Student: What chemical problem does this site on the bacterial mannitol repressor pose?

Tutor: Its helices and loops mix greasy side chains with charged and polar ones. A binder has to cover the former without stranding the latter away from water or a partner. All structures and outcomes here are computed, and none has been tested by experiment.

Student: These are the starting sequences.

Target: MEDKNRFILKGKAVDRYFDLNDSLMEFHKLFTYESKDDRTIAILGGTFLEMILEHILYAFFPEDEKEVEEMMLFNQPLGNFSGKIKMCYCLGLIDKVIKDDLNLVRKIRNEFAHNLYASFENDKLKSWCLALKWHRVLISSTPPLEANARDYFRVGVNSLIMHLNGCVSIARAEKRTIKNDF

Starting minibinder: DIRKIYRLVRELVKKADDVEEKFLAFLEDKLRKIEESGDDESVERFVEVFIVMFKDVIEIFNRFKGKRRER

A model of the two together, with the target as the first chain:
Amino acid sequence: MEDKNRFILKGKAVDRYFDLNDSLMEFHKLFTYESKDDRTIAILGGTFLEMILEHILYAFFPEDEKEVEEMMLFNQPLGNFSGKIKMCYCLGLIDKVIKDDLNLVRKIRNEFAHNLYASFENDKLKSWCLALKWHRVLISSTPPLEANARDYFRVGVNSLIMHLNGCVSIARAEKRTIKNDF
Amino acid sequence: DIRKIYRLVRELVKKADDVEEKFLAFLEDKLRKIEESGDDESVERFVEVFIVMFKDVIEIFNRFKGKRRER
Repeated sequence: MEDKNRFILKGKAVDRYFDLNDSLMEFHKLFTYESKDDRTIAILGGTFLEMILEHILYAFFPEDEKEVEEMMLFNQPLGNFSGKIKMCYCLGLIDKVIKDDLNLVRKIRNEFAHNLYASFENDKLKSWCLALKWHRVLISSTPPLEANARDYFRVGVNSLIMHLNGCVSIARAEKRTIKNDF
Repeated sequence: DIRKIYRLVRELVKKADDVEEKFLAFLEDKLRKIEESGDDESVERFVEVFIVMFKDVIEIFNRFKGKRRER
């Protein structure tokens, strides 16, 4: 029996994981370029974190792609960033610090999506960027200066990506199976 | 080989200033859990993304600590 190997993905699951890595390498190129405006940085950060959560959930949920895809549709429980964050947390796939940071990134992205004059120089957005905590597991020194909230956001998002990308593989190893012996 | 990958990642992280000892322990635990999934390819892909993202984070921090002096 290859029970430990049942988590090694074949076909669609492998393709989805490969697609994630390619997307993350492309995101890295787009996200590190200093020429991108604040709104682009915020929306890219939120979008790619949501995409990783989606991959985590596909990796964990049973191999019934149609049923899982239906939950991801617009107005379904997993059709938005907030729902994916809550589901990952309630399934034990992310911890509280990650959940809180993801919710901060969600709020930052939403502010940029709905406020024409949003920038990382706004006091509210600076405050949310300063509240990010996950990167503090990585580096002992606090990034300097609230005035550079954009770099604080980039550190926070990159740190979350490094962690969450690894969570996809762990979630796959814990994948649920459909009960059908009865 | 997974042990070789472990050594390379550890060497990269230890060359960075200000890296928390707790992060090294966390990273080793994460790599072990991915290795236990039984898929060496998953470890390699995690490391590929990690190296790129970690260098970006360190570059940002270094910009505030020593980039005032051009060398």

With that as the template, what does R45Q/F64I do?

Tutor: Both positions are in the binder's third helix. The template has no reliable docking, so neither has known contacts. Computed binding stays about level, the placement remains uncertain, and the template stays.

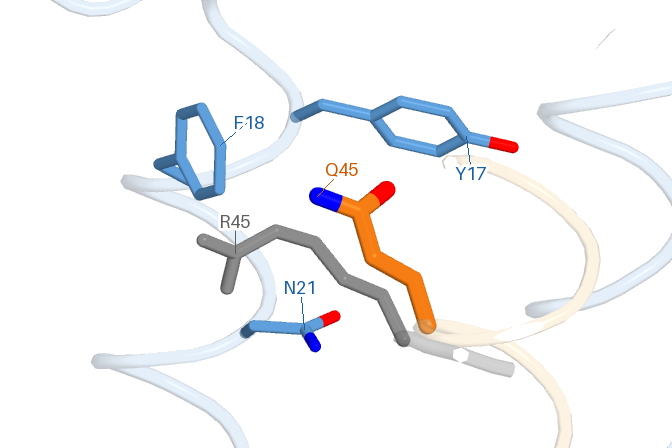
R45Q near target Y17, F18 and N21, with the old side chain gray, the new one orange and target residues blue. Only one of the repeated predictions is pictured each time, with dashes for its possible hydrogen bonds; some don't hold up in repeat predictions, and the text doesn't count them.

Student: What about V19F?

Tutor: This binder loop valine has no known partner either. The design is about as likely to bind, by the model. The added ring brings no settled pose and is not kept.

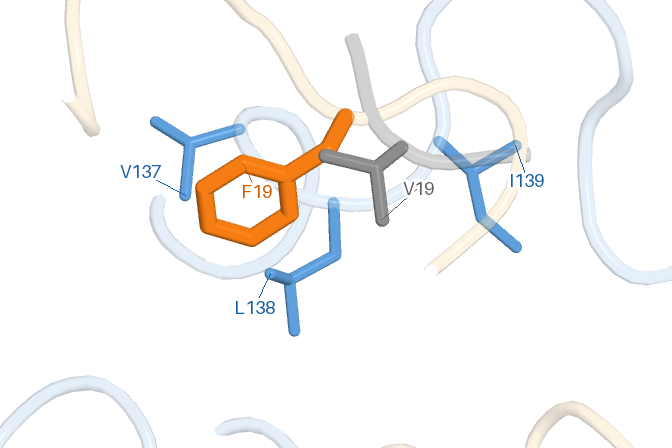
V19F beside target V137, L138 and I139.

Student: And F46Q/F64Q?

Tutor: Two third-helix rings, their contacts unknown, become polar amides. The design is predicted to bind worse. Losing hydrophobic surface may be the cost, but there is no dependable pose to check.

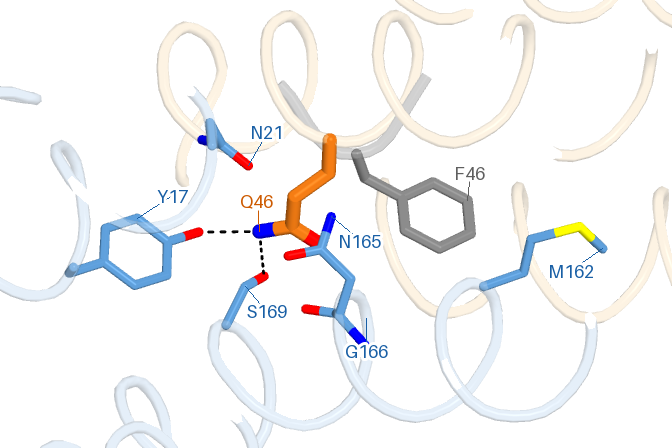
F46Q with target M162, N165 and G166.

Student: How does V49Q fare?

Tutor: This valine is on the same helix, also without assigned contacts. Computed binding goes down. Docking stays unresolved, so it is only a guess that the position prefers a nonpolar group.

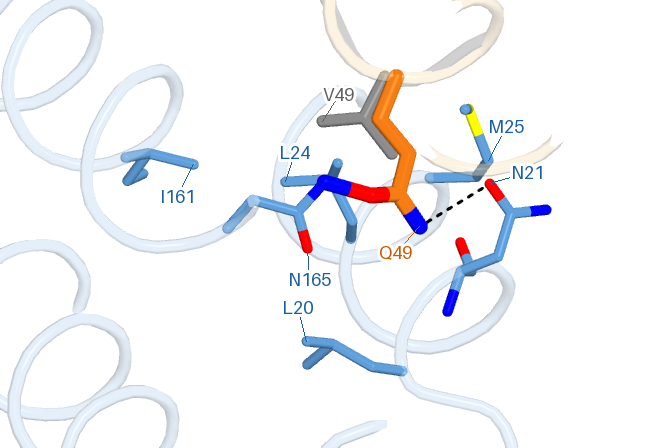
V49Q among target N21, L24 and M25.

Student: What happens with E20S/M53I?

Tutor: A loop glutamate and a third-helix methionine change, neither with established partners. The prediction is essentially a tie, so the template stays. Contacts do appear, though: binder S20 rests against target S140, and binder I53 against target N158 and M162.

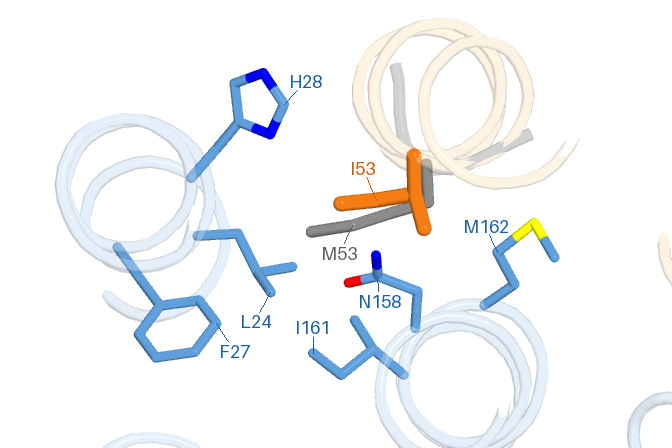
M53I with target L24, H28, N158 and M162.

Student: And E20V/M53L, at the same positions?

Tutor: Starting again from the unplaced glutamate and methionine, this design comes out behind in the prediction. It has no trustworthy pose, and either mutation could be responsible.

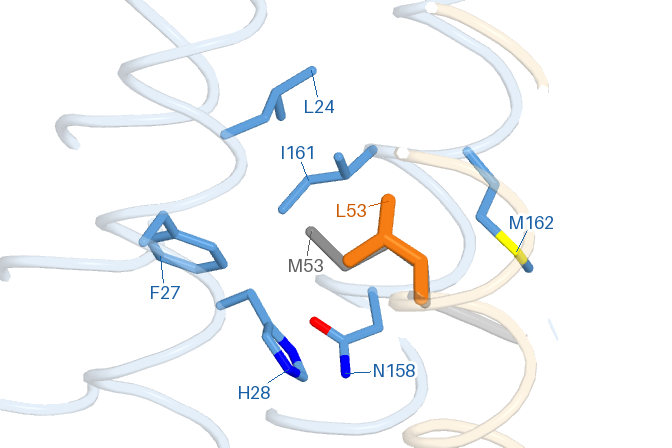
M53L with target L24, H28, N158 and M162.

Student: What does F46L/I60R do?

Tutor: It removes a ring and adds a charge on the third helix, where contacts are still undefined. The pair is expected to reduce affinity. With no credible docking, the cause remains open.

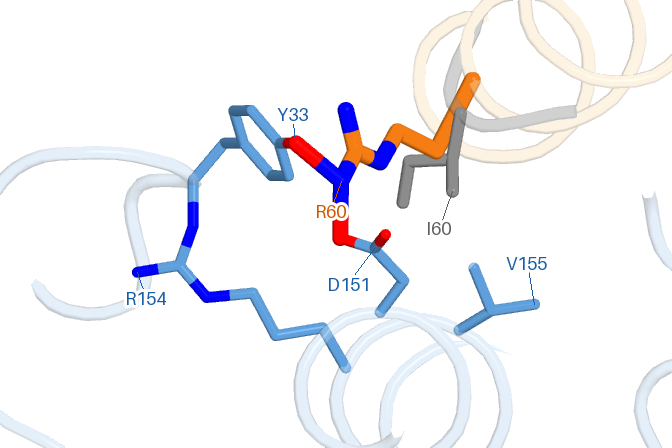
I60R near target D151, R154 and V155.

Student: How about F26K/K67L?

Tutor: These lie in the second and third helices, again without known partners. The design is predicted to bind far better and becomes the template. It now has a defined pose, yet binder K26 only grazes target V137, and binder L67 just brushes target P144, E146 and A147. Such light contacts do not explain the gain. Perhaps moving a hydrophobic group favors one docking arrangement, but neither mutation can be credited alone.

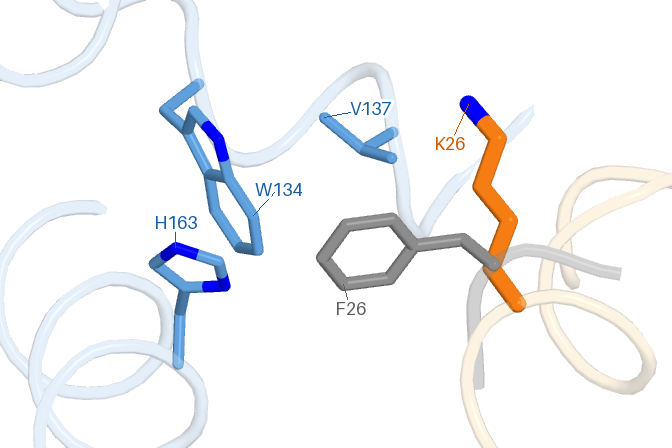
F26K near target W134, V137 and H163.

Student: What does E48R/V52F do to this template?

Tutor: In the third helix, binder E48 hydrogen-bonds to target N21 and leans on target M25, while binder V52 lies against target M25 and H28. Computed binding falls sharply, and the defined pose disappears. The ring may crowd the target helix, or the charge reversal may spoil the polar contact.

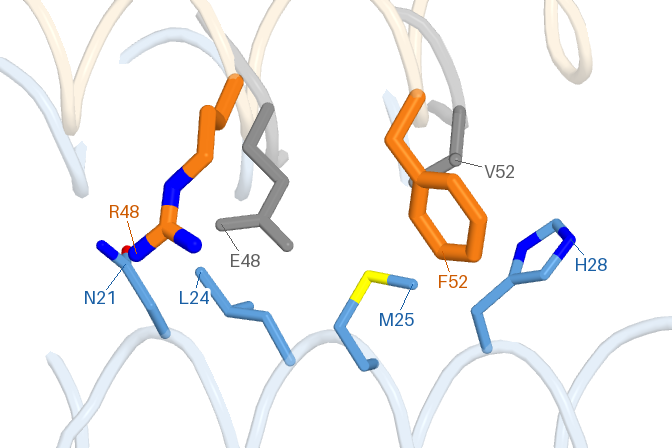
V52F and E48R facing target N21, L24, M25 and H28.

Student: And F64W?

Tutor: Binder F64 sits against target P143, P144, A147 and D151. Tryptophan is expected to enhance affinity, and the template takes it on. It keeps those partners and adds target W134, I139 and V155. A few neighboring contacts shift too, but the larger ring probably fills this mostly nonpolar hollow more completely.

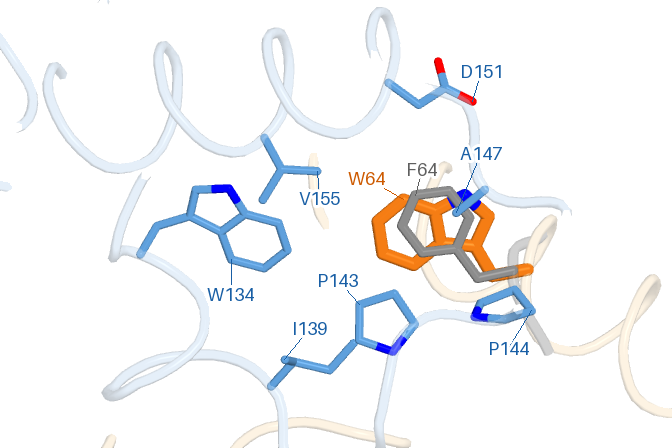
F64W among target W134, I139, P143, P144 and V155.

Student: What about K33I/F61L?

Tutor: Binder K33, in the second helix, touches target I170. Binder F61, in the third, contacts target W134, L138, I139 and V155. The design is much less likely to bind, by the model. Binder I33 still meets target I170, but binder L61 retains only target I139, and the hydrogen bond from binder E48 to target N21 goes. Leucine may be too small to span that patch, though its effect is not isolated.

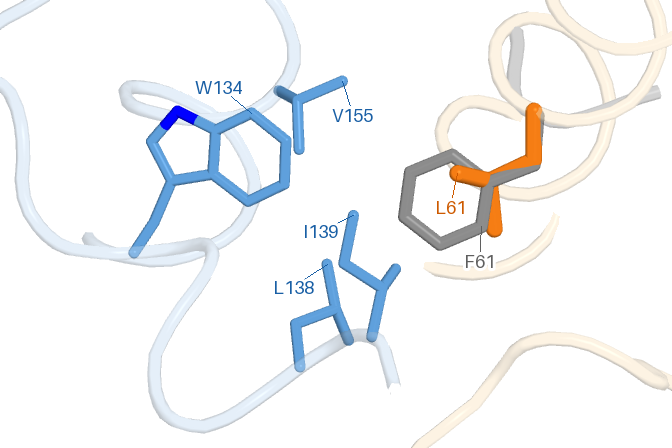
F61L with target W134, L138, I139 and V155.

Student: What does V52A do?

Tutor: Binder V52 rests on target M25 and H28. Computed binding hardly moves, and the template keeps valine. Alanine reaches both partners, although binder D56 loses its hydrogen bond to target T32. A small side chain seems sufficient here, which fits the idea that phenylalanine was too bulky.

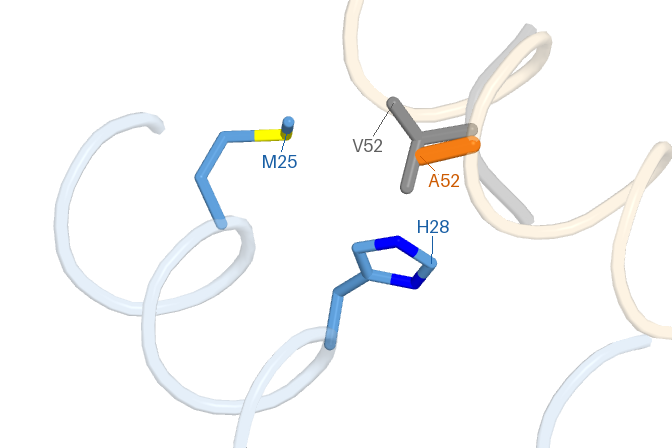
V52A against target M25 and H28.

Student: And R45I/D56E?

Tutor: Binder R45 touches target F18 and N21, with a backbone hydrogen bond to the latter. Binder D56 hydrogen-bonds to target H28 and T32. The design comes out far behind in the prediction. Binder I45 contacts target Y17 and N21 without that bond. Binder E56 touches target T32, bonds to the backbone of target Y33 and forms a salt bridge with target R154, but gives up both original bonds. The new polar links apparently fail to replace the old ones.

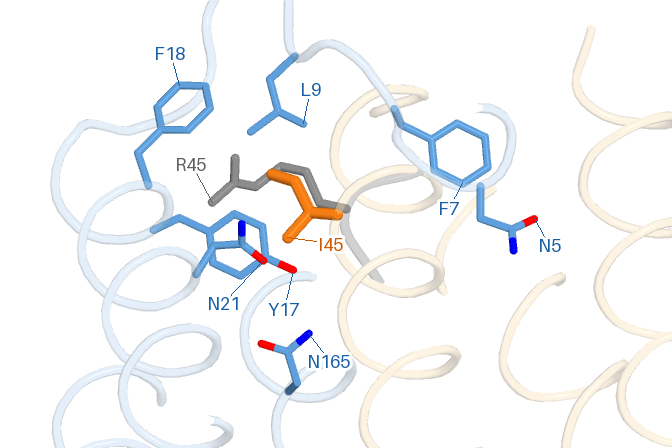
R45I near target Y17, F18 and N21.

Student: How does S37V/F46Y fare?

Tutor: Binder S37, in the second helix, only skims target S169, I170 and A173, and binder F46 lies on target G166. Computed binding goes up, making this the template. Binder V37 settles onto target S169 and A173. Binder Y46 covers target N165 and G166 and hydrogen-bonds to the backbone of target M162. Elsewhere, binder R63 gains a salt bridge with target E34, while binder D56 loses its bond to target T32. Closer nonpolar contact and a ring anchored by its hydroxyl could both contribute.

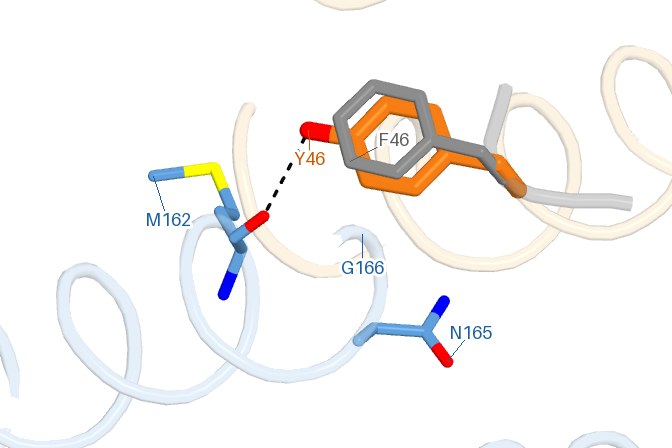
F46Y with target M162, N165 and G166.

Student: What happens with R45E/L67H?

Tutor: In this template, binder R45 forms a salt bridge with target D19 and a backbone hydrogen bond with target N21. Binder L67 touches target P144. The design is predicted to bind worse. Binder E45 still touches target N21 but loses both polar links, and binder H67 finds no lasting partner. An acid near target D19 may be repelled, and losing the leucine contact may add to the cost.

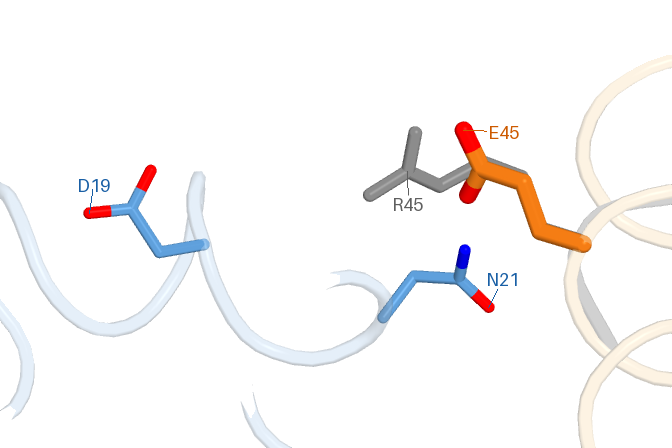
R45E beside target D19 and N21.

Student: And F23N?

Tutor: Binder F23, in the second helix, rests on target L138. The mutation is expected to reduce affinity greatly. Asparagine still touches that leucine and even hydrogen-bonds to the backbone of target V137. However, binder E20 loses its contacts with both residues, including a backbone-to-backbone bond with target L138. The ring probably helps hold the binder's loop against the target.

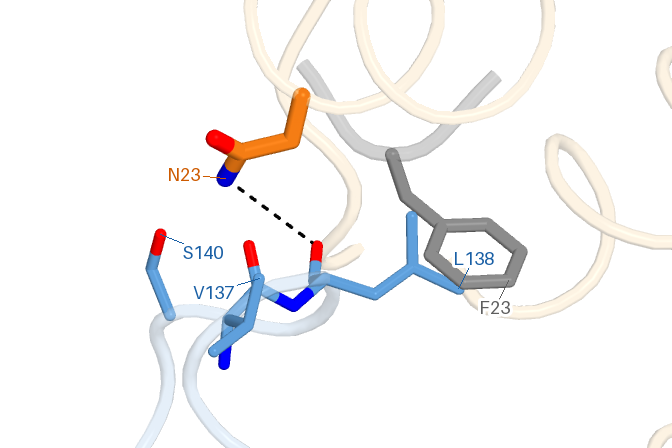
F23N near target V137, L138 and S140.

Student: Which design is best overall?

Tutor: The one carrying F26K/S37V/F46Y/F64W/K67L. It is predicted to bind far better than the start, with a confidently modelled interface.

Its sequence is: DIRKIYRLVRELVKKADDVEEKFLAKLEDKLRKIEEVGDDESVERYVEVFIVMFKDVIEIFNRWKGLRRER

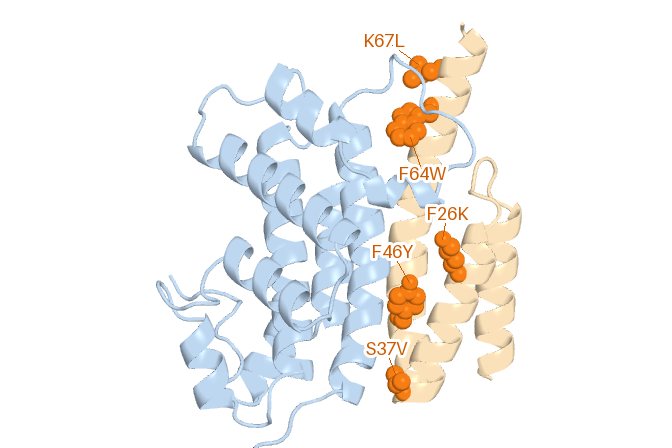
The final complex, with the target pale blue, the binder pale orange and side chains that differ from the start as orange spheres.

Student: So what does this target want from a binder?

Tutor: The predictions favor a largely hydrophobic third helix, supported by the second. Single mutations give the clearest evidence, supporting tryptophan at binder 64 for the hollow around target I139, P143 and V155, and phenylalanine at binder 23 against target L138. Binder V49, M53, V57 and I60 supply nonpolar contact along the middle, and binder 52 can be valine or alanine.

Paired mutations suggest, less firmly, phenylalanine at binder 61, tyrosine at 46, valine at 37, and lysine at 26 together with leucine at 67. The favored polar contacts are binder R45 with target D19, binder E48 with target N21, and binder D56 with target H28.

The predictions argue against shrinking the aromatic anchors, putting glutamine at binder 49, adding bulk at 52 or reversing the charges at 45 and 48, though the last two warnings rest on pairs. They also discourage chasing a new hydrogen bond or salt bridge at the expense of contacts already in place.